# Nanobody contacts on a Hymenobacter STAS/SEC14 domain-containing protein

The surface that the binder covers comprises one face of a helix, a short stretch of another helix and an adjoining loop rich in nonpolar side chains. It belongs to a STAS/SEC14 domain-containing protein from Hymenobacter, and the binder is a 120-residue nanobody. All complexes described here are computed models, and the effects on binding are predicted from them rather than measured.

Target sequence: MLTSTVATVFTNAVGTIEAHPQGYAIVRYHPGMVEIPALQELLMHLGQLLLQRGWRKVLVDSRELTVFRQEVKDWTRANWIAPVIPRPHELVLATLLPNNVFGRLAMAELQLSAASGNLNLNFDDEAAAHAYLGS

Starting nanobody: DVQLVESGGGLVQAGGSLGLSCAASGTSYRIVYMGWYRQAPGKQREMVATSWADGFEFYADSAKGRFTISRDNAKNTVYLQMNSLKPEDTAVYYCNYVERDGGGRALDYWGQGTQVTVSS

Computed backbone of the complex, before any changes:
Amino acid sequence: MLTSTVATVFTNAVGTIEAHPQGYAIVRYHPGMVEIPALQELLMHLGQLLLQRGWRKVLVDSRELTVFRQEVKDWTRANWIAPVIPRPHELVLATLLPNNVFGRLAMAELQLSAASGNLNLNFDDEAAAHAYLGS
Amino acid sequence: DVQLVESGGGLVQAGGSLGLSCAASGTSYRIVYMGWYRQAPGKQREMVATSWADGFEFYADSAKGRFTISRDNAKNTVYLQMNSLKPEDTAVYYCNYVERDGGGRALDYWGQGTQVTVSS
Repeated sequence: MLTSTVATVFTNAVGTIEAHPQGYAIVRYHPGMVEIPALQELLMHLGQLLLQRGWRKVLVDSRELTVFRQEVKDWTRANWIAPVIPRPHELVLATLLPNNVFGRLAMAELQLSAASGNLNLNFDDEAAAHAYLGS
Repeated sequence: DVQLVESGGGLVQAGGSLGLSCAASGTSYRIVYMGWYRQAPGKQREMVATSWADGFEFYADSAKGRFTISRDNAKNTVYLQMNSLKPEDTAVYYCNYVERDGGGRALDYWGQGTQVTVSS
């Protein structure tokens, strides 16, 4: 189905994947504890969406992200950043940073680990992030 | 090095079933996952299902409820049982094997593919 609006592709306890009509994915993280099996499923859906559509752009809405244990960061590095989960090698990421200081520190740590092919810009304003990815 | 041999493809009428298998040989490291992808003419290759070493299974929406992935770790073999087949399932199905080397990098291997054709 073709639509001119944002469409929800997948949702679980960790987050929601949406498809934006301008050709990028949106990942919206939910508040609460992140469990690895649920994160894995979310990222598998994200990777598949990007590969199926030929997209490389992602809005990462991490504003509600509150708890990100060390084992989850390590898992994300090993499975998403140095990717084992199927996804495009080169991503363009517009990140809405966590509101929580511990979340911001965790996100900064993961961004420093990112593969050299990714471009990541941080935003405080969602409209700016959308404008950046839509240009 | 790593060799993947798919089997079980063929021609089947809509509503029918096929079972695919894929055996990996020559493996050097521990498995991360095995899975199935497919590619229809004029389309990009898409994931169908993956079975991870820790027991996690992922299914594409188009496969959920109709296809079942399973794995025999002793034989390094992955299976895909496909039920309620539809013409849009017509594609070359590729086996995928991923292992993690000593440095933590994914090593990614593919079979040559097996044709599945679903007639109406």

Numbering is sequential along each chain and follows no antibody scheme. Initially, binder Trp52, Phe56 and Phe58, in CDR2, surround target Met44 on the helix face. Binder Val32 and Tyr33, in CDR1, meet the target loop at Val84, while Arg100 in CDR3 hydrogen-bonds to target Ala78 and Asn79. Each variant is built on, and compared with, the running best.

## The target loop and the helix face

Arginine in place of Tyr33, together with asparagine in place of Asp54 in CDR2, is predicted to improve binding. Arg33 keeps the hydrogen bond to the backbone of target Val84 and the contact with Pro86, but gives up tyrosine's packing against Val84. Asn54 hydrogen-bonds to target Gln40, which aspartate only grazes; a neutral amide may be better suited to the neighborhood of target Glu41. Elsewhere, binder Arg100 gains packing against target Ala78, while binder Met47 and Ala106 lose their packing contacts. Neither mutation can be credited alone, and both enter the running best.

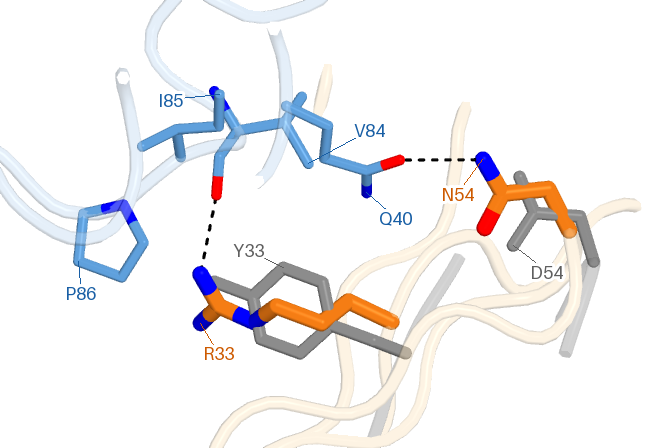
Arginine in place of Tyr33 and asparagine in place of Asp54, with old side chains gray, new ones orange, and target Gln40, Val84, Ile85 and Pro86 blue. Only one of the repeated predictions is pictured each time, with dashes for its possible hydrogen bonds; the discussion ignores those that don't recur across predictions.

Leucine in place of Phe58 is predicted to impair binding severely. The phenyl ring lies against target Met44 and His45, whereas the variant cannot be placed reliably on the target. Leucine is also hydrophobic, so the ring's breadth or flatness probably matters.

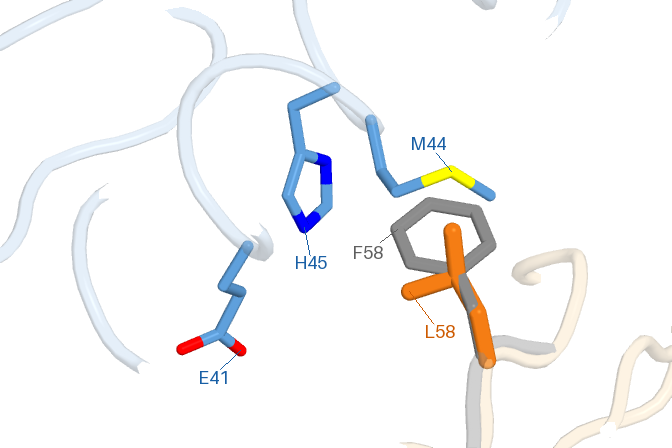
Leucine in place of Phe58, overlaid on the earlier pose beside target Glu41, Met44 and His45.

In CDR3, tyrosine in place of Arg100 with phenylalanine in place of Ala106 is predicted to impair binding greatly. Arginine bonds to target Asn79 and the Ala78 backbone, and alanine sits at the fringe of target Val84. No dependable pose emerges, leaving lost hydrogen bonds and crowding as possible explanations.

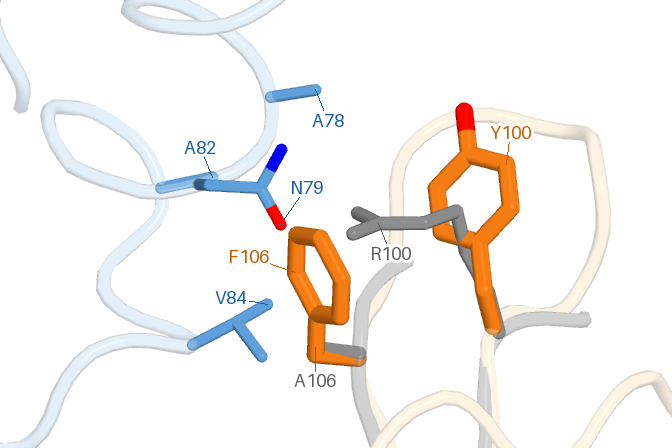
Tyrosine in place of Arg100 and phenylalanine in place of Ala106, overlaid on the earlier pose with target Ala78, Asn79, Ala82 and Val84.

Asparagine in place of Phe56 brings a large predicted impairment. Packing across target Gln40, Glu41 and Met44 gives way to a hydrogen bond with Gln40, and binder Arg100 loses its packing against target Ala78. The new bond apparently cannot compensate for the surface that the ring covers.

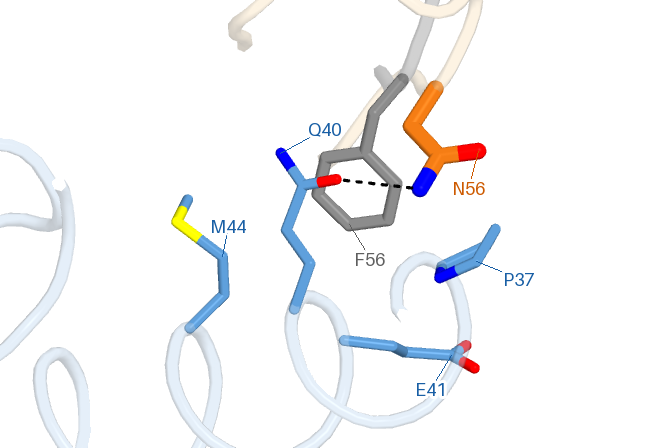
Asparagine in place of Phe56, near target Pro37, Gln40, Glu41 and Met44.

A variant with glutamate in place of Asn54 and lysine in place of Arg100 is predicted to impair binding sharply. Both original residues form hydrogen bonds, the former to target Gln40 and the latter to target Ala78 and Asn79. The new pose is uncertain. Glutamate might be repelled by target Glu41, and lysine lacks arginine's spread of hydrogen-bond donors.

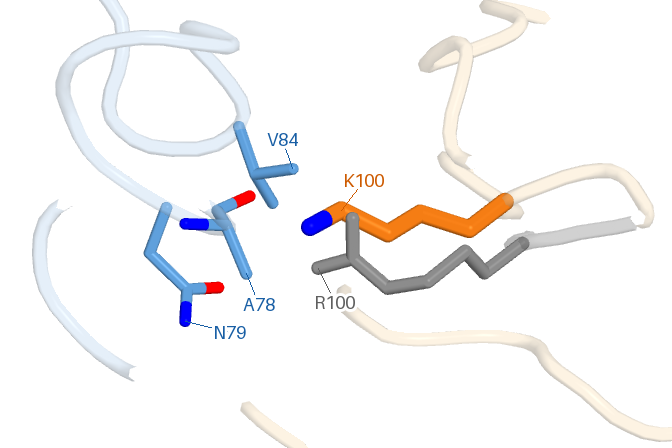
Lysine in place of Arg100, superimposed on the earlier pose with target Ala78, Asn79 and Val84.

## Between target Met44 and Val84

Isoleucine in place of Arg33, combined with leucine in place of Thr50 in CDR2, is predicted to impair binding. Leu50 rests against target Met44 and Pro86, where threonine scarcely reaches Met44. Ile33 packs against target Val84 but loses the backbone hydrogen bond and the Pro86 contact. That bond, which an isoleucine side chain cannot supply, may outweigh the added nonpolar contact.

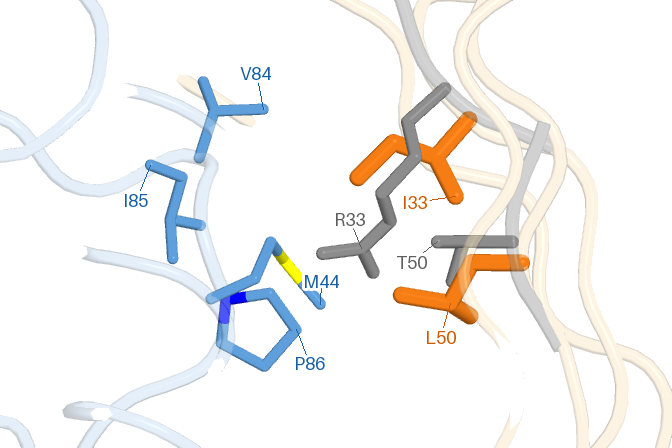
Isoleucine in place of Arg33 and leucine in place of Thr50, with target Met44, Val84, Ile85 and Pro86.

With valine in place of Trp52 and leucine in place of Arg100, predicted binding is greatly impaired. Tryptophan bridges target Gln40 and Met44 on the helix and Val84 and Ile85 on the loop. Valine is probably too short to do so, and leucine cannot reproduce arginine's hydrogen bonds, but the variant has no trustworthy pose in which to examine either idea.

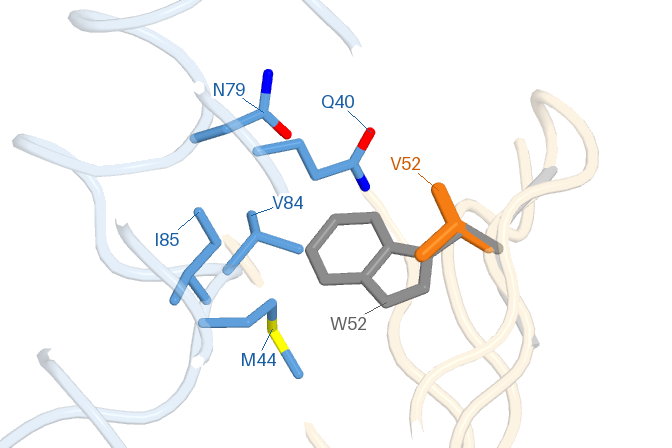
Valine in place of Trp52, overlaid on the earlier pose among target Gln40, Met44, Asn79, Val84 and Ile85.

Valine in place of Thr50 is predicted to impair binding. The mutation exchanges a hydroxyl for a methyl group, and both residues merely brush target Met44. The contacts do not explain the result.

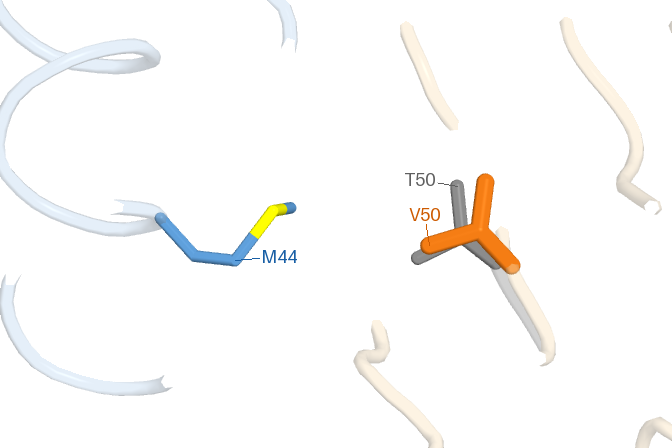
Valine in place of Thr50, beside target Met44.

## Around target Ala78 and Asn79

Glutamate in place of Val32 and lysine in place of Arg100 are together predicted to impair binding. Val32 lightly touches target Asn79 and Val84, and Glu32 only the latter. Lys100 keeps the bond to the target Ala78 backbone, shifts its packing from Ala78 to Val84 and loses the Asn79 bond. Positive charge alone thus seems an incomplete substitute for arginine. Because a pose survives here with lysine, Glu54 may contribute to the larger loss in the earlier lysine variant.

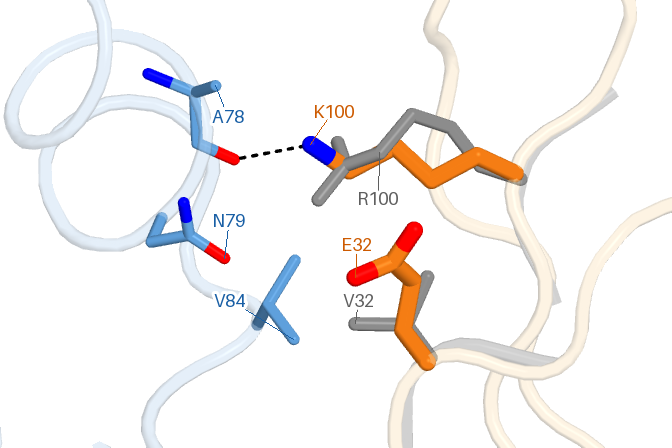
Lysine in place of Arg100 and glutamate in place of Val32, with target Ala78, Asn79 and Val84.

On its own, tyrosine in place of Arg100 is predicted to impair binding severely. The model settles on no reliable pose, even with binder Ala106 unchanged. A rigid phenol presumably cannot engage target Ala78 and Asn79 as arginine's flexible chain and guanidinium group do.

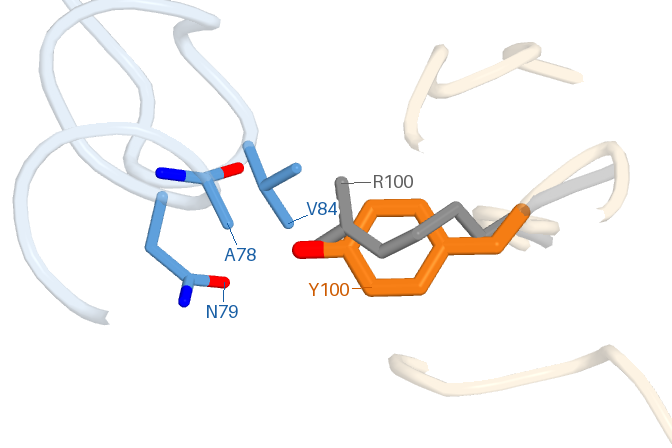
Tyrosine in place of Arg100, superimposed on the earlier pose near target Ala78, Asn79 and Val84.

Methionine in place of both Phe56 and Arg100 causes a large predicted impairment. The variant lacks the ring that covers target Gln40, Glu41 and Met44, as well as the donors for target Ala78 and Asn79. Its placement is unresolved, and the share of each mutation is unknown.

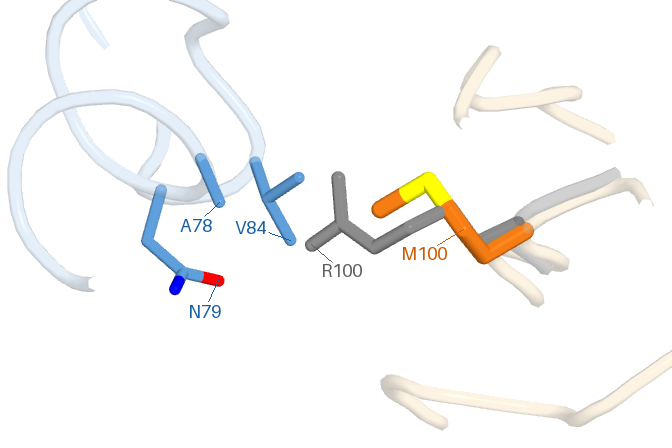
Methionine in place of Arg100, overlaid on the earlier pose with target Ala78, Asn79 and Val84.

## The CDR2 face of the binder

Isoleucine in place of Asn54 with aspartate in place of Phe56 is predicted to impair binding greatly. Isoleucine cannot keep the side-chain bond to target Gln40, and aspartate would put a negative charge where the ring meets target Glu41. Both reasons remain tentative, since no convincing pose is found.

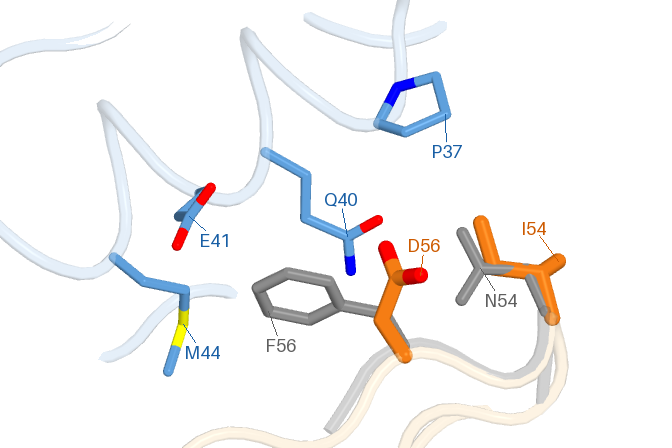
Isoleucine in place of Asn54 and aspartate in place of Phe56, overlaid on the earlier pose with target Pro37, Gln40, Glu41 and Met44.

For glycine in place of Asn54 and valine in place of Phe58, the prediction is a severe impairment. The nanobody adopts a different pose: the Gly54 backbone bonds to target Arg56, and Val58 just reaches target Lys57. Losing the original contacts with target Gln40, Met44 and His45 may leave too little to hold CDR2 on the helix.

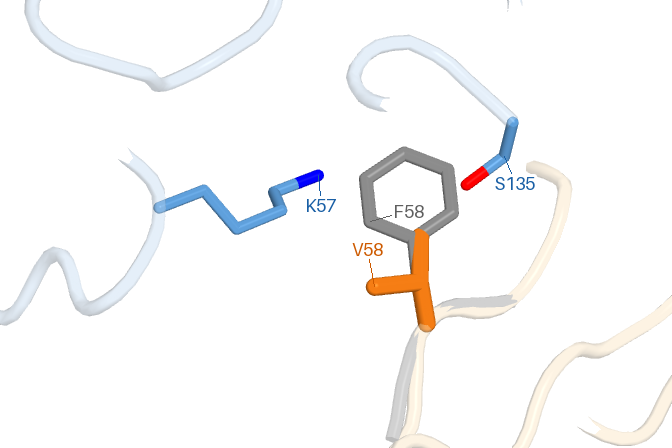
Valine in place of Phe58, with the earlier binder laid onto the variant's pose near target Lys57 and Ser135.

Valine in place of Phe58, with Asn54 retained, is predicted to impair binding sharply. As with leucine, no well-defined pose results, reinforcing the inference that target Met44 and His45 favor an aromatic face over a smaller branched side chain.

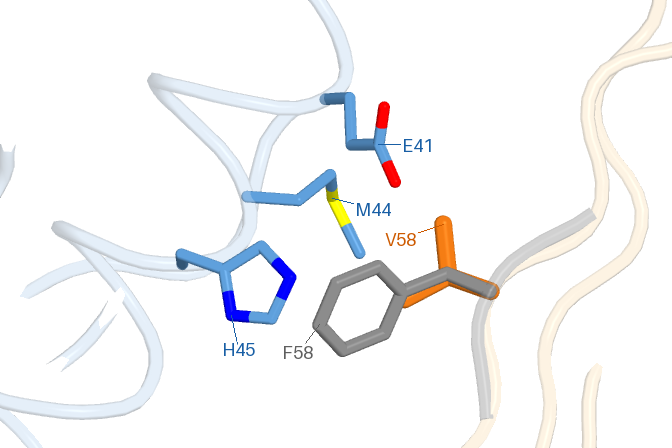
Valine in place of Phe58, superimposed on the earlier pose beside target Glu41, Met44 and His45.

Phenylalanine in place of Trp52 is predicted to improve binding. The smaller ring gives up target Gln40 but still bridges Met44, Val84 and Ile85. Binder Met47, in the framework, regains packing against target Met44 and Pro86, as does binder Ala106 against target Val84. A more compact aromatic group may let these residues settle closer. This variant becomes the running best.

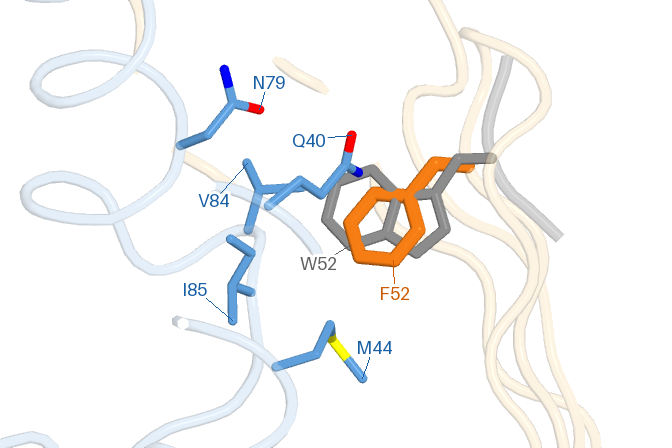
Phenylalanine in place of Trp52, among target Gln40, Met44, Asn79, Val84 and Ile85.

## The interface as a whole

The best design overall carries arginine in place of Tyr33, phenylalanine in place of Trp52 and asparagine in place of Asp54. Together these mutations are predicted to improve binding greatly over the start, and the interface is modeled with confidence.

Final nanobody: DVQLVESGGGLVQAGGSLGLSCAASGTSYRIVRMGWYRQAPGKQREMVATSFANGFEFYADSAKGRFTISRDNAKNTVYLQMNSLKPEDTAVYYCNYVERDGGGRALDYWGQGTQVTVSS

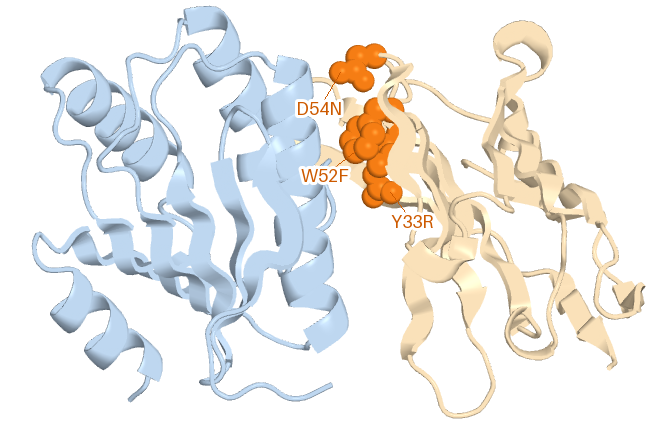
The final complex, with the target pale blue, the binder pale orange and side chains that differ from the start as orange spheres.

The predictions favor aromatic rings around target Met44, flanked by hydrogen bonds. Phenylalanines at binder positions 56 and 58 cover the helix, and phenylalanine suits the helix-to-loop bridge at position 52 better than tryptophan does. Binder Val32, Met47 and Ala106 add nonpolar contact. The favored polar groups are binder Arg100 for target Asn79 and the Ala78 backbone and, supported as a pair, binder Arg33 for the target Val84 backbone and binder Asn54 for target Gln40.

The models argue against nonaromatic residues at binder positions 56 and 58, replacement of Arg100, and aliphatic substitutes for Thr50. Acidic residues at binder positions 32, 54 and 56 also appear unfavorable, although each is assessed only alongside another mutation.